A helix-borne glutamate, with an arginine as its immediate neighbour, marks this site on the target, a NADH:ubiquinone oxidoreductase 30 kDa subunit domain-containing protein from Acidobacteriota. The binder is an antibody Fv. All structures and binding effects described here are computed predictions, not laboratory measurements.

Target sequence: MVGRDWESEVKAVFGEDNVSRGADGYFWVQIGPQALRESVAALKDRLGLTNLSTIVAEDMREHYLLSYPFLGGIVVTLQVRIDKDKPEVPSLAGTVAGAIVYEREVHDVMGITPVGHPDLRRQVLPDDWPVGVHPLRKDTKLPSGSME

Starting design: VH: EVQLQQSGPELVQPGASVKISCKTSGYTFTDYSMHWVKQSHGKSLEWIGGILSVSGYPSYKQSFKDKATLTVDKSSSTAYMELNSLTSEDSAVYYCATPELGYWGQGTLVTVSA VL: DILLTQSPAILSVSPGERVSFSCRASQSIGLDLHWFQQRINGSPRLLIEYATILASGIPSRFSGSGSGTDFTLTINSVESEDIADYYCQQDIGTPYTFGSGTKLEIK

Predicted starting complex, target first:
């Protein structure tokens, strides 16, 4: 039995020009950060993809990059570019299992705020880590006397 | 300076169709979705559906699936809603809104004459 | 569909009074509750997003609280320009839904 034509289906949801297929055969989709929640809803509705495996945050020269790999019969990774002067993204915590934890981790280490997240407590850093100091940002100055 | 400018009011006969436009400016149209909301006489707000502006992929509230058709024209940064088979129950103000309903058009009054 | 129940239907207060608007969801919606103001003949205007976050350009007398199923919009000291209808709206899942609204009147 011939399987689904996943490439045509992914392109129907996100547009032919916004979808690429990597060397690993996985799909990569560029979206605006404010379209994130609607894009995730479309993944669920059209493609049946609801399993978010992680959130990868990268500090690029001009922006932050967030990658959201959704797993199922295929892998579709949504990518959003975040302005460094307003490091915010809509939270998926209410709609995607596991997102609450991944978003808290990204906030803790990169300082990107998942807007609408119910509990932005520190998860990865020690309890005595200064509030607002994000160790994975390229511009972070670590506290000197308190971390020896 | 985000602006959503809707087409003007419509007075139409029962059974007709109407196509409402929502021309946008002040933001990158394809980075967002567009949503459509009905406000009936007596002030209830009702979500009709939304559309991913990047692709034109629509979603609809079930009660509107056979009533409304959402489209976009990326080259003009304009969203459209077509309402078909109009009845007096379709007389309302219709709004476009994006992102996450933070920016709203001025509304389009549709009146279906008896 | 997620039902949002707003109460009361009408609030009538004097200028300078503190007023609260209630919105209850038929199931948990986390923090995915947003508040809108609509003045007579105007479009809806976002006041509060994600239950507690003041939208850009909104005066600080407005605030939001709550999570899960019970949400409150508060105006700390009502002003005459606050005469409007107020709606809550959820976007945790489709279809997105609005409450029936609460009308604010000034005595």

The prefixes H: and L: mark the binder's heavy and light chains, each numbered sequentially, and unprefixed residues belong to the target. In the starting model, Glu38 accepts hydrogen bonds from H:His35 and L:Tyr96, while Arg37 forms salt bridges with L:Asp32 and L:Asp91. Each candidate is built on the incumbent, the best design so far, and compared with it.

## Candidate 1

L:Ile92Glu underperforms the starting design in silico. The CDR-L3 isoleucine packs against Gly94, whereas glutamate only grazes Gly94 and Thr95. Elsewhere, H:Tyr57 loses its hydrogen bond to Asp45. A carboxylate is probably a poor fit here, since it is costly to desolvate and gains no salt bridge in return.

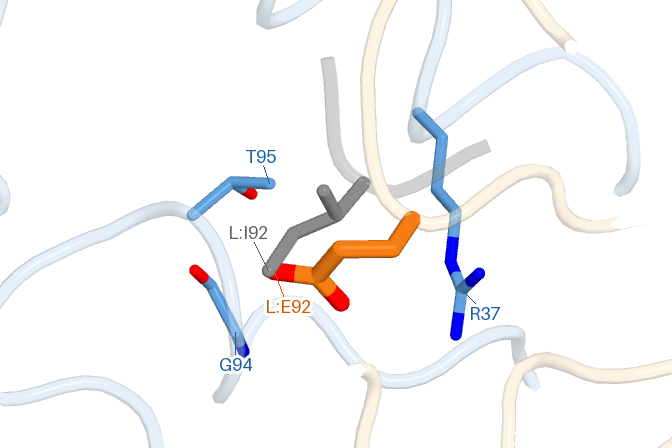
L:Ile92Glu near Arg37, Gly94 and Thr95, with the old side chain gray, the new one orange and target residues blue. The close-ups each come from a single predicted structure, whose polar contacts are dashed; only those that persist from model to model count as bonds in the text.

## Candidate 2

With H:Leu52Ser + H:Tyr57Phe + L:Tyr50Phe, predicted binding is far weaker. In the incumbent, H:Leu52 rests on Glu38 and L:Tyr50 on Val115 and Gly116, while H:Tyr57 lies against Val13, Ala42 and Arg46 and bonds to Asp45. The candidate shrinks the leucine and removes both tyrosine hydroxyls. It has no reliable modelled pose, and the loss cannot be assigned to one replacement.

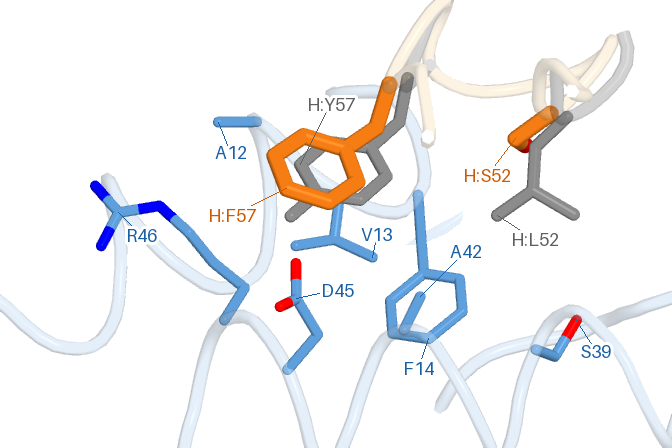
H:Tyr57Phe and H:Leu52Ser, laid onto the earlier design's pose, near Val13, Phe14, Ser39, Ala42, Asp45 and Arg46.

## Candidate 3

H:Asp31Val + H:Tyr57Phe + L:Ile53Val underperforms by a wide margin in silico. H:Asp31 in CDR-H1 originally packs against Gly32, and L:Ile53 in CDR-L2 just reaches Val115. The new contacts are unknown because the placement of the Fv is uncertain. H:Tyr57Phe is shared with the previous candidate, which makes it a suspect without isolating it.

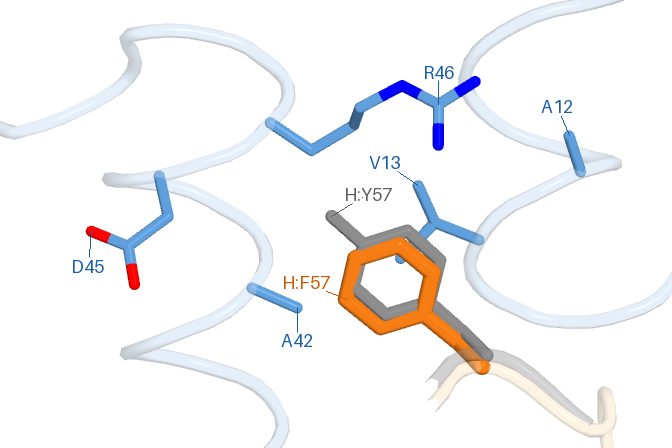
H:Tyr57Phe near Ala12, Val13, Ala42, Asp45 and Arg46.

## Candidate 4

Predicted binding is much weaker for H:Tyr57Val + H:Gly102His. Valine still touches Val13 and Arg46 but gives up Ala42 and the bond to Asp45. Neither residue at H:102, in CDR-H3, contacts the target steadily. H:Pro58 gains a backbone hydrogen bond to Arg46 and H:Pro99 meets Gln34, while L:Leu31 leaves Gly116. Removal of the aromatic ring is the likelier cause, although the histidine may contribute.

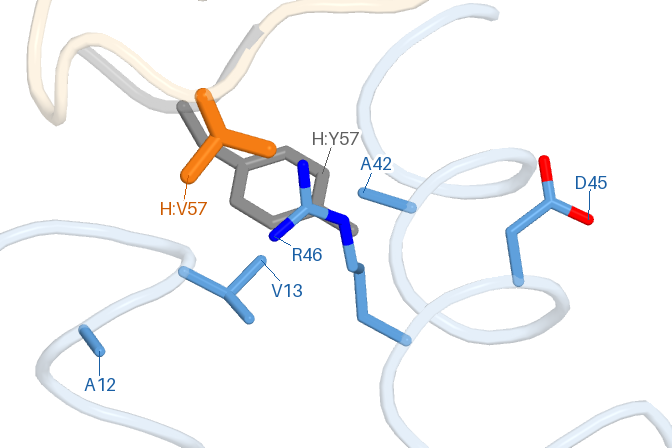
H:Tyr57Val near Ala12, Val13, Ala42, Asp45 and Arg46.

## Candidate 5

H:Tyr57Phe alone underperforms in silico. The CDR-H2 ring keeps its packing on Val13, Ala42 and Arg46, and only the hydrogen bond to Asp45 disappears, which suggests that the hydroxyl is useful. The loss is smaller than in candidates 2 and 3, so their other replacements probably add to the damage.

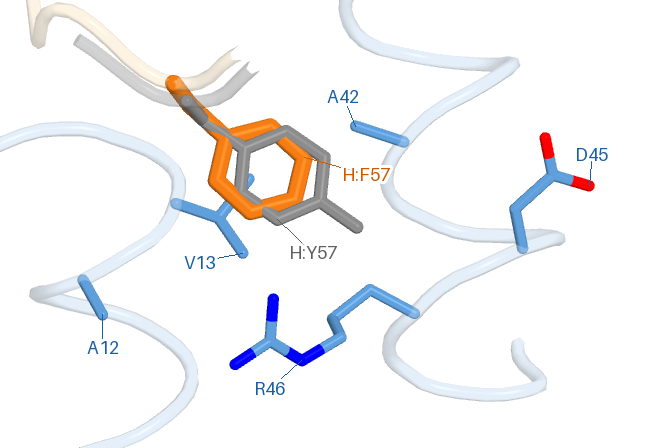
H:Tyr57Phe with Ala12, Val13, Ala42, Asp45 and Arg46 drawn around it.

## Candidate 6

H:Ser33Ala + L:Ile92Thr + L:Thr94Tyr outperforms the starting design in silico and becomes the incumbent. L:Thr94 has no steady contact, but tyrosine extends from CDR-L3 to pack on Glu38 and Ala41. Alanine at H:33 stays against Glu38, and H:Leu52 gains Phe14. Threonine at L:92 exchanges packing on Gly94 for light contact with Arg37, Gly94 and Thr95, without the charge introduced in candidate 1. The added aromatic surface plausibly helps, but the gain belongs to the set as a whole.

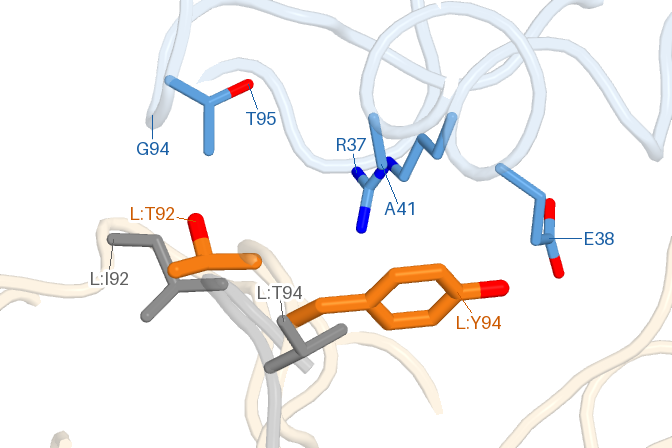
L:Ile92Thr and L:Thr94Tyr near Arg37, Glu38, Ala41, Gly94 and Thr95.

## Candidate 7

For H:Ser55Arg + L:Asp32Ile, predicted binding is far weaker than the incumbent's. H:Ser55 in CDR-H2 bonds to the Val13 backbone and sits against Phe14, and L:Asp32 in CDR-L1 pairs with Arg37. No dependable pose emerges for the candidate. Isoleucine cannot form the salt bridge and arginine may be too long for the serine's place, so either could be responsible.

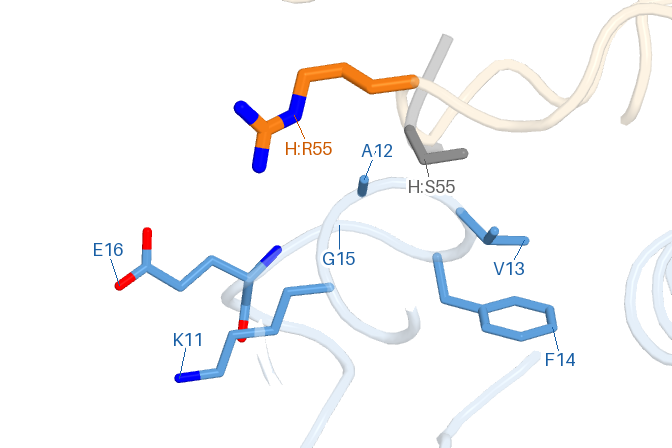
H:Ser55Arg beside the target stretch from Lys11 to Glu16.

## Candidate 8

H:Ser55Tyr + L:Leu31Asp + L:Thr92Ser also underperforms heavily in silico, and its binding mode is unresolved. The replacements put a ring where serine meets Val13 and Phe14, a charge where leucine packs on Gly116, and a smaller residue at the light contact made by L:Thr92. Both candidates that enlarge H:55 fare badly, consistent with limited room, though neither tests this alone.

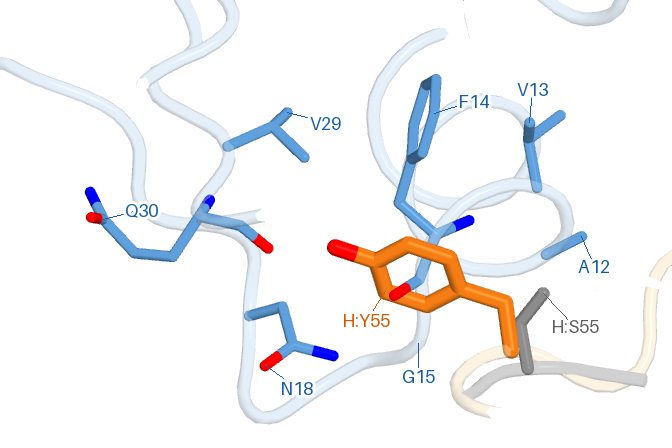
H:Ser55Tyr, laid onto the earlier design's pose, near Val13, Phe14, Gly15, Asn18 and Gln30.

## Candidate 9

H:Tyr57Val on its own makes predicted binding much weaker. Of the tyrosine's partners, valine keeps only Val13. H:Leu52 also loses Phe14 and L:Tyr94 loses Glu38, and a new backbone bond from H:Pro58 to Arg46 and packing of L:Tyr50 on Arg37 do not compensate. Valine costs more than phenylalanine did in the starting design, suggesting that the ring's reach matters as well as its hydroxyl.

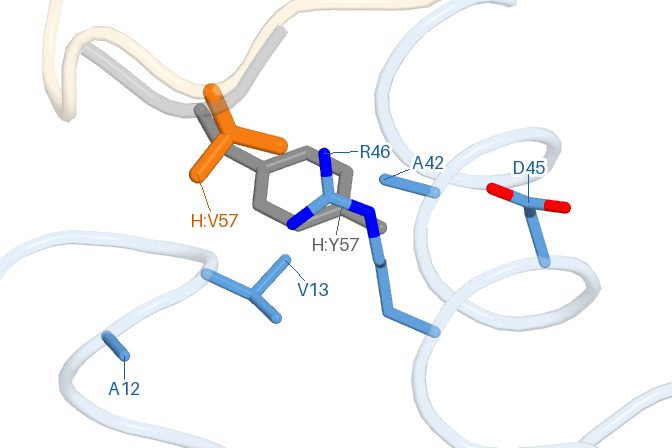
H:Tyr57Val facing Ala12, Val13, Ala42, Asp45 and Arg46.

## Candidate 10

Predicted binding is stronger with H:Val54Ile + L:Gly30Val, and both replacements are carried forward. In CDR-H2, valine only brushes Phe14 and Asn18, whereas the longer isoleucine packs on Asn18 and Ile31. In CDR-L1, glycine is marginally in contact with Pro118, whereas valine packs on both Pro118 and Gly94. H:Asp31 also gains contact with Pro33 and backbone hydrogen bonds to Gln34 and Ala35. Each replacement appears to fill spare space with nonpolar bulk, but their contributions are not separated.

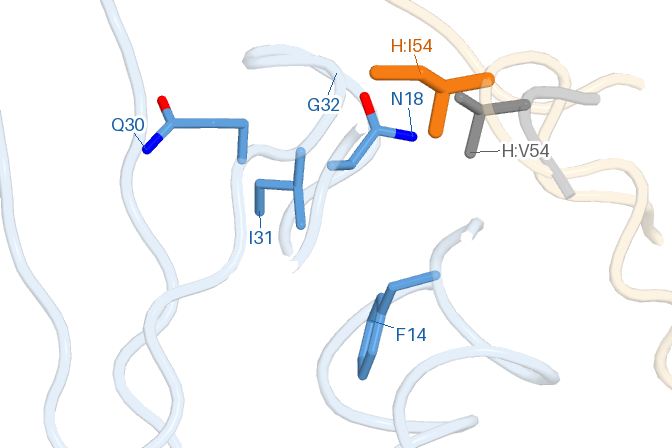
H:Val54Ile near Phe14, Asn18, Gln30, Ile31 and Gly32.

## Candidate 11

H:Gly102Glu outperforms the incumbent in silico and takes its place. Like the glycine, the glutamate has no steady target contact. Nearby in CDR-H3, H:Pro99 now packs on Gln34 and Glu38. H:Asp31 shifts from Pro33 to Gly32 and loses its backbone bond to Gln34. Replacing a flexible glycine may help settle the loop, but direct contacts do not explain the gain.

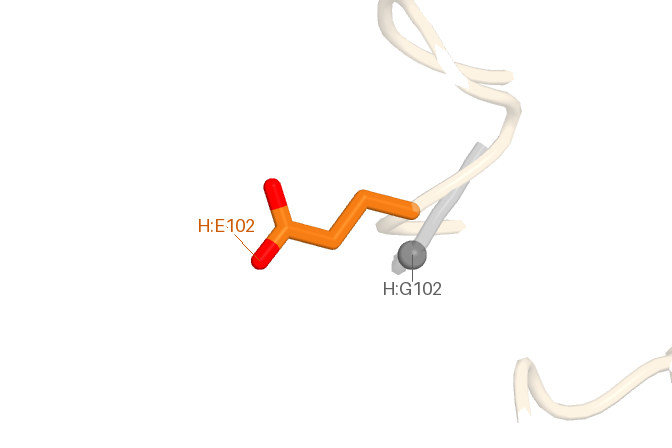
H:Gly102Glu, with no target residue close enough to be drawn.

## Candidate 12

H:Asp31Glu + L:Tyr50Phe leaves predicted binding about the same, and the incumbent stays. Glutamate keeps the packing on Gly32 but loses the backbone hydrogen bond to Ala35. Phenylalanine covers Val115 and Gly116 as tyrosine does. Unless the two effects cancel, this CDR-L2 position relies on its ring and has little need of the hydroxyl.

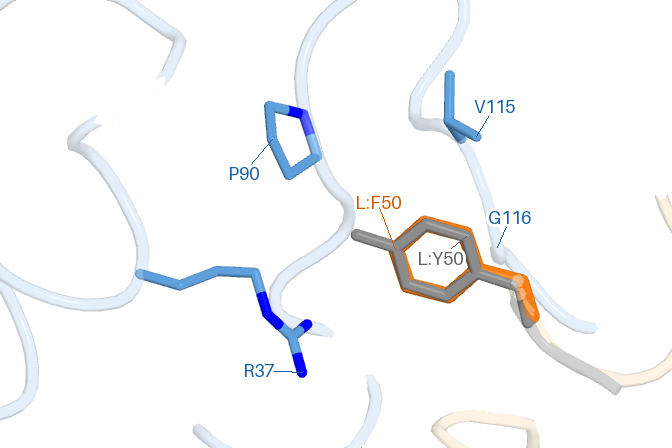
L:Tyr50Phe near Arg37, Pro90, Val115 and Gly116.

## Candidate 13

H:Leu52Tyr underperforms sharply in silico. In the incumbent, this CDR-H2 leucine nestles among Phe14, Glu38 and Ser39, and with tyrosine the complex cannot be placed with confidence. The larger, rigid ring probably does not fit. Together with the serine in candidate 2, this points to a preference for a medium-sized aliphatic side chain.

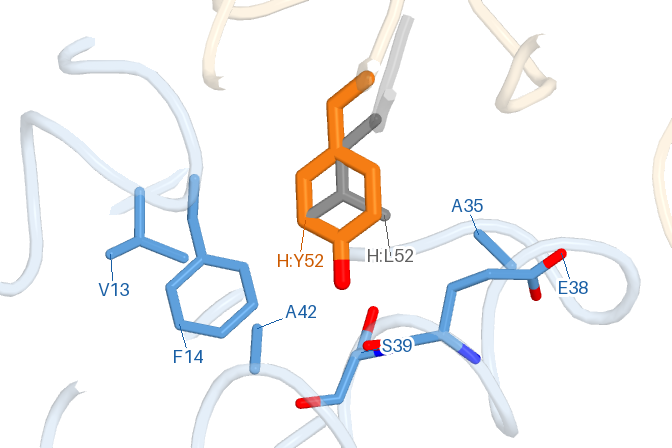
H:Leu52Tyr near Val13, Phe14, Ala35, Glu38, Ser39 and Ala42.

## Candidate 14

With H:Leu52Glu + L:Tyr96Phe, predicted binding is far weaker and the pose is again uncertain. Glutamate would bring a negative charge next to Glu38 and replace the nonpolar contact with Phe14. L:Tyr96 in CDR-L3 only skims Glu38 in this incumbent, so H:52 is the likelier source of the loss, though the lost hydroxyl cannot be excluded.

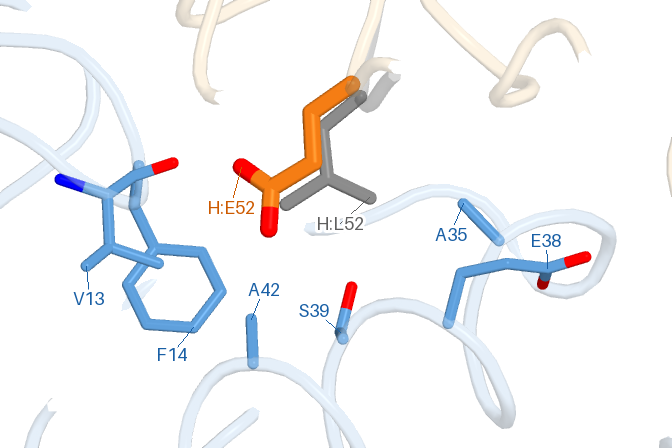
H:Leu52Glu, laid onto the earlier design's pose, near Val13, Phe14, Ala35, Glu38, Ser39 and Ala42.

## Candidate 15

H:His35Arg performs on a par with the incumbent in silico and is not adopted. The CDR-H1 histidine packs on and hydrogen bonds to Glu38. Arginine forms a salt bridge there but also approaches the like charge of Arg37. H:Glu100 gains a salt bridge to Arg37 and H:Ala33 a backbone bond to Gln34, while H:Pro99 loses Gln34 and Glu38. The gains and losses appear to balance.

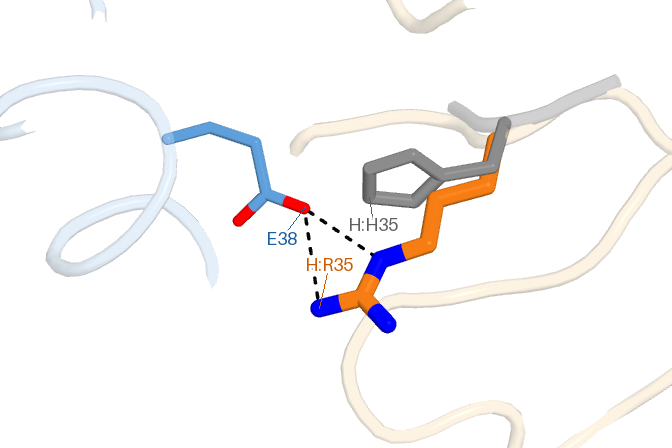
H:His35Arg next to Glu38.

## The resulting design

Candidate 11 is the best overall, with a confidently modelled interface and far stronger predicted binding than the starting design. It carries H:Ser33Ala + H:Val54Ile + H:Gly102Glu + L:Gly30Val + L:Ile92Thr + L:Thr94Tyr.

Final design: VH: EVQLQQSGPELVQPGASVKISCKTSGYTFTDYAMHWVKQSHGKSLEWIGGILSISGYPSYKQSFKDKATLTVDKSSSTAYMELNSLTSEDSAVYYCATPELEYWGQGTLVTVSA VL: DILLTQSPAILSVSPGERVSFSCRASQSIVLDLHWFQQRINGSPRLLIEYATILASGIPSRFSGSGSGTDFTLTINSVESEDIADYYCQQDTGYPYTFGSGTKLEIK

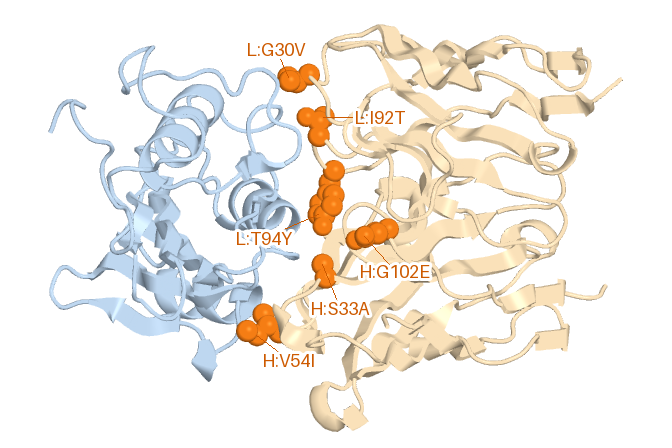
The whole final complex, with the target pale blue, the binder pale orange and side chains that differ from the start as orange spheres.

## What the predictions favor

At the charged centre, the predictions favor keeping L:Asp32 and L:Asp91 opposite Arg37, although neither is tested alone. Glu38 is served by a hydrogen-bond donor at H:35, where arginine offers no advantage over histidine, and by packing from H:Ala33, H:Leu52 and H:Pro99.

The clearest preferences lie in CDR-H2. H:52 favors leucine against Phe14, Glu38 and Ser39, and H:55 appears to suit a small residue that bonds to the Val13 backbone. H:57 favors tyrosine across Val13, Ala42 and Arg46. Its bond to Asp45 seems useful in earlier models but is not evident in the final one.

Around this core, the favored combinations add packing through H:Ile54 on Asn18, L:Val30 on Gly94 and Pro118, and L:Tyr94 on Ala41. L:Thr92 bonds to the Gly94 backbone in the final model, and either tyrosine or phenylalanine at L:50 covers Val115 and Gly116. Glutamate is preferred to glycine at H:102, apparently for indirect reasons.

The replacements to avoid are smaller side chains at H:57, tyrosine at H:52 and glutamate at L:92. On evidence from combined replacements only, the predictions also disfavor serine or glutamate at H:52, bulk at H:55 and loss of the acid at L:32.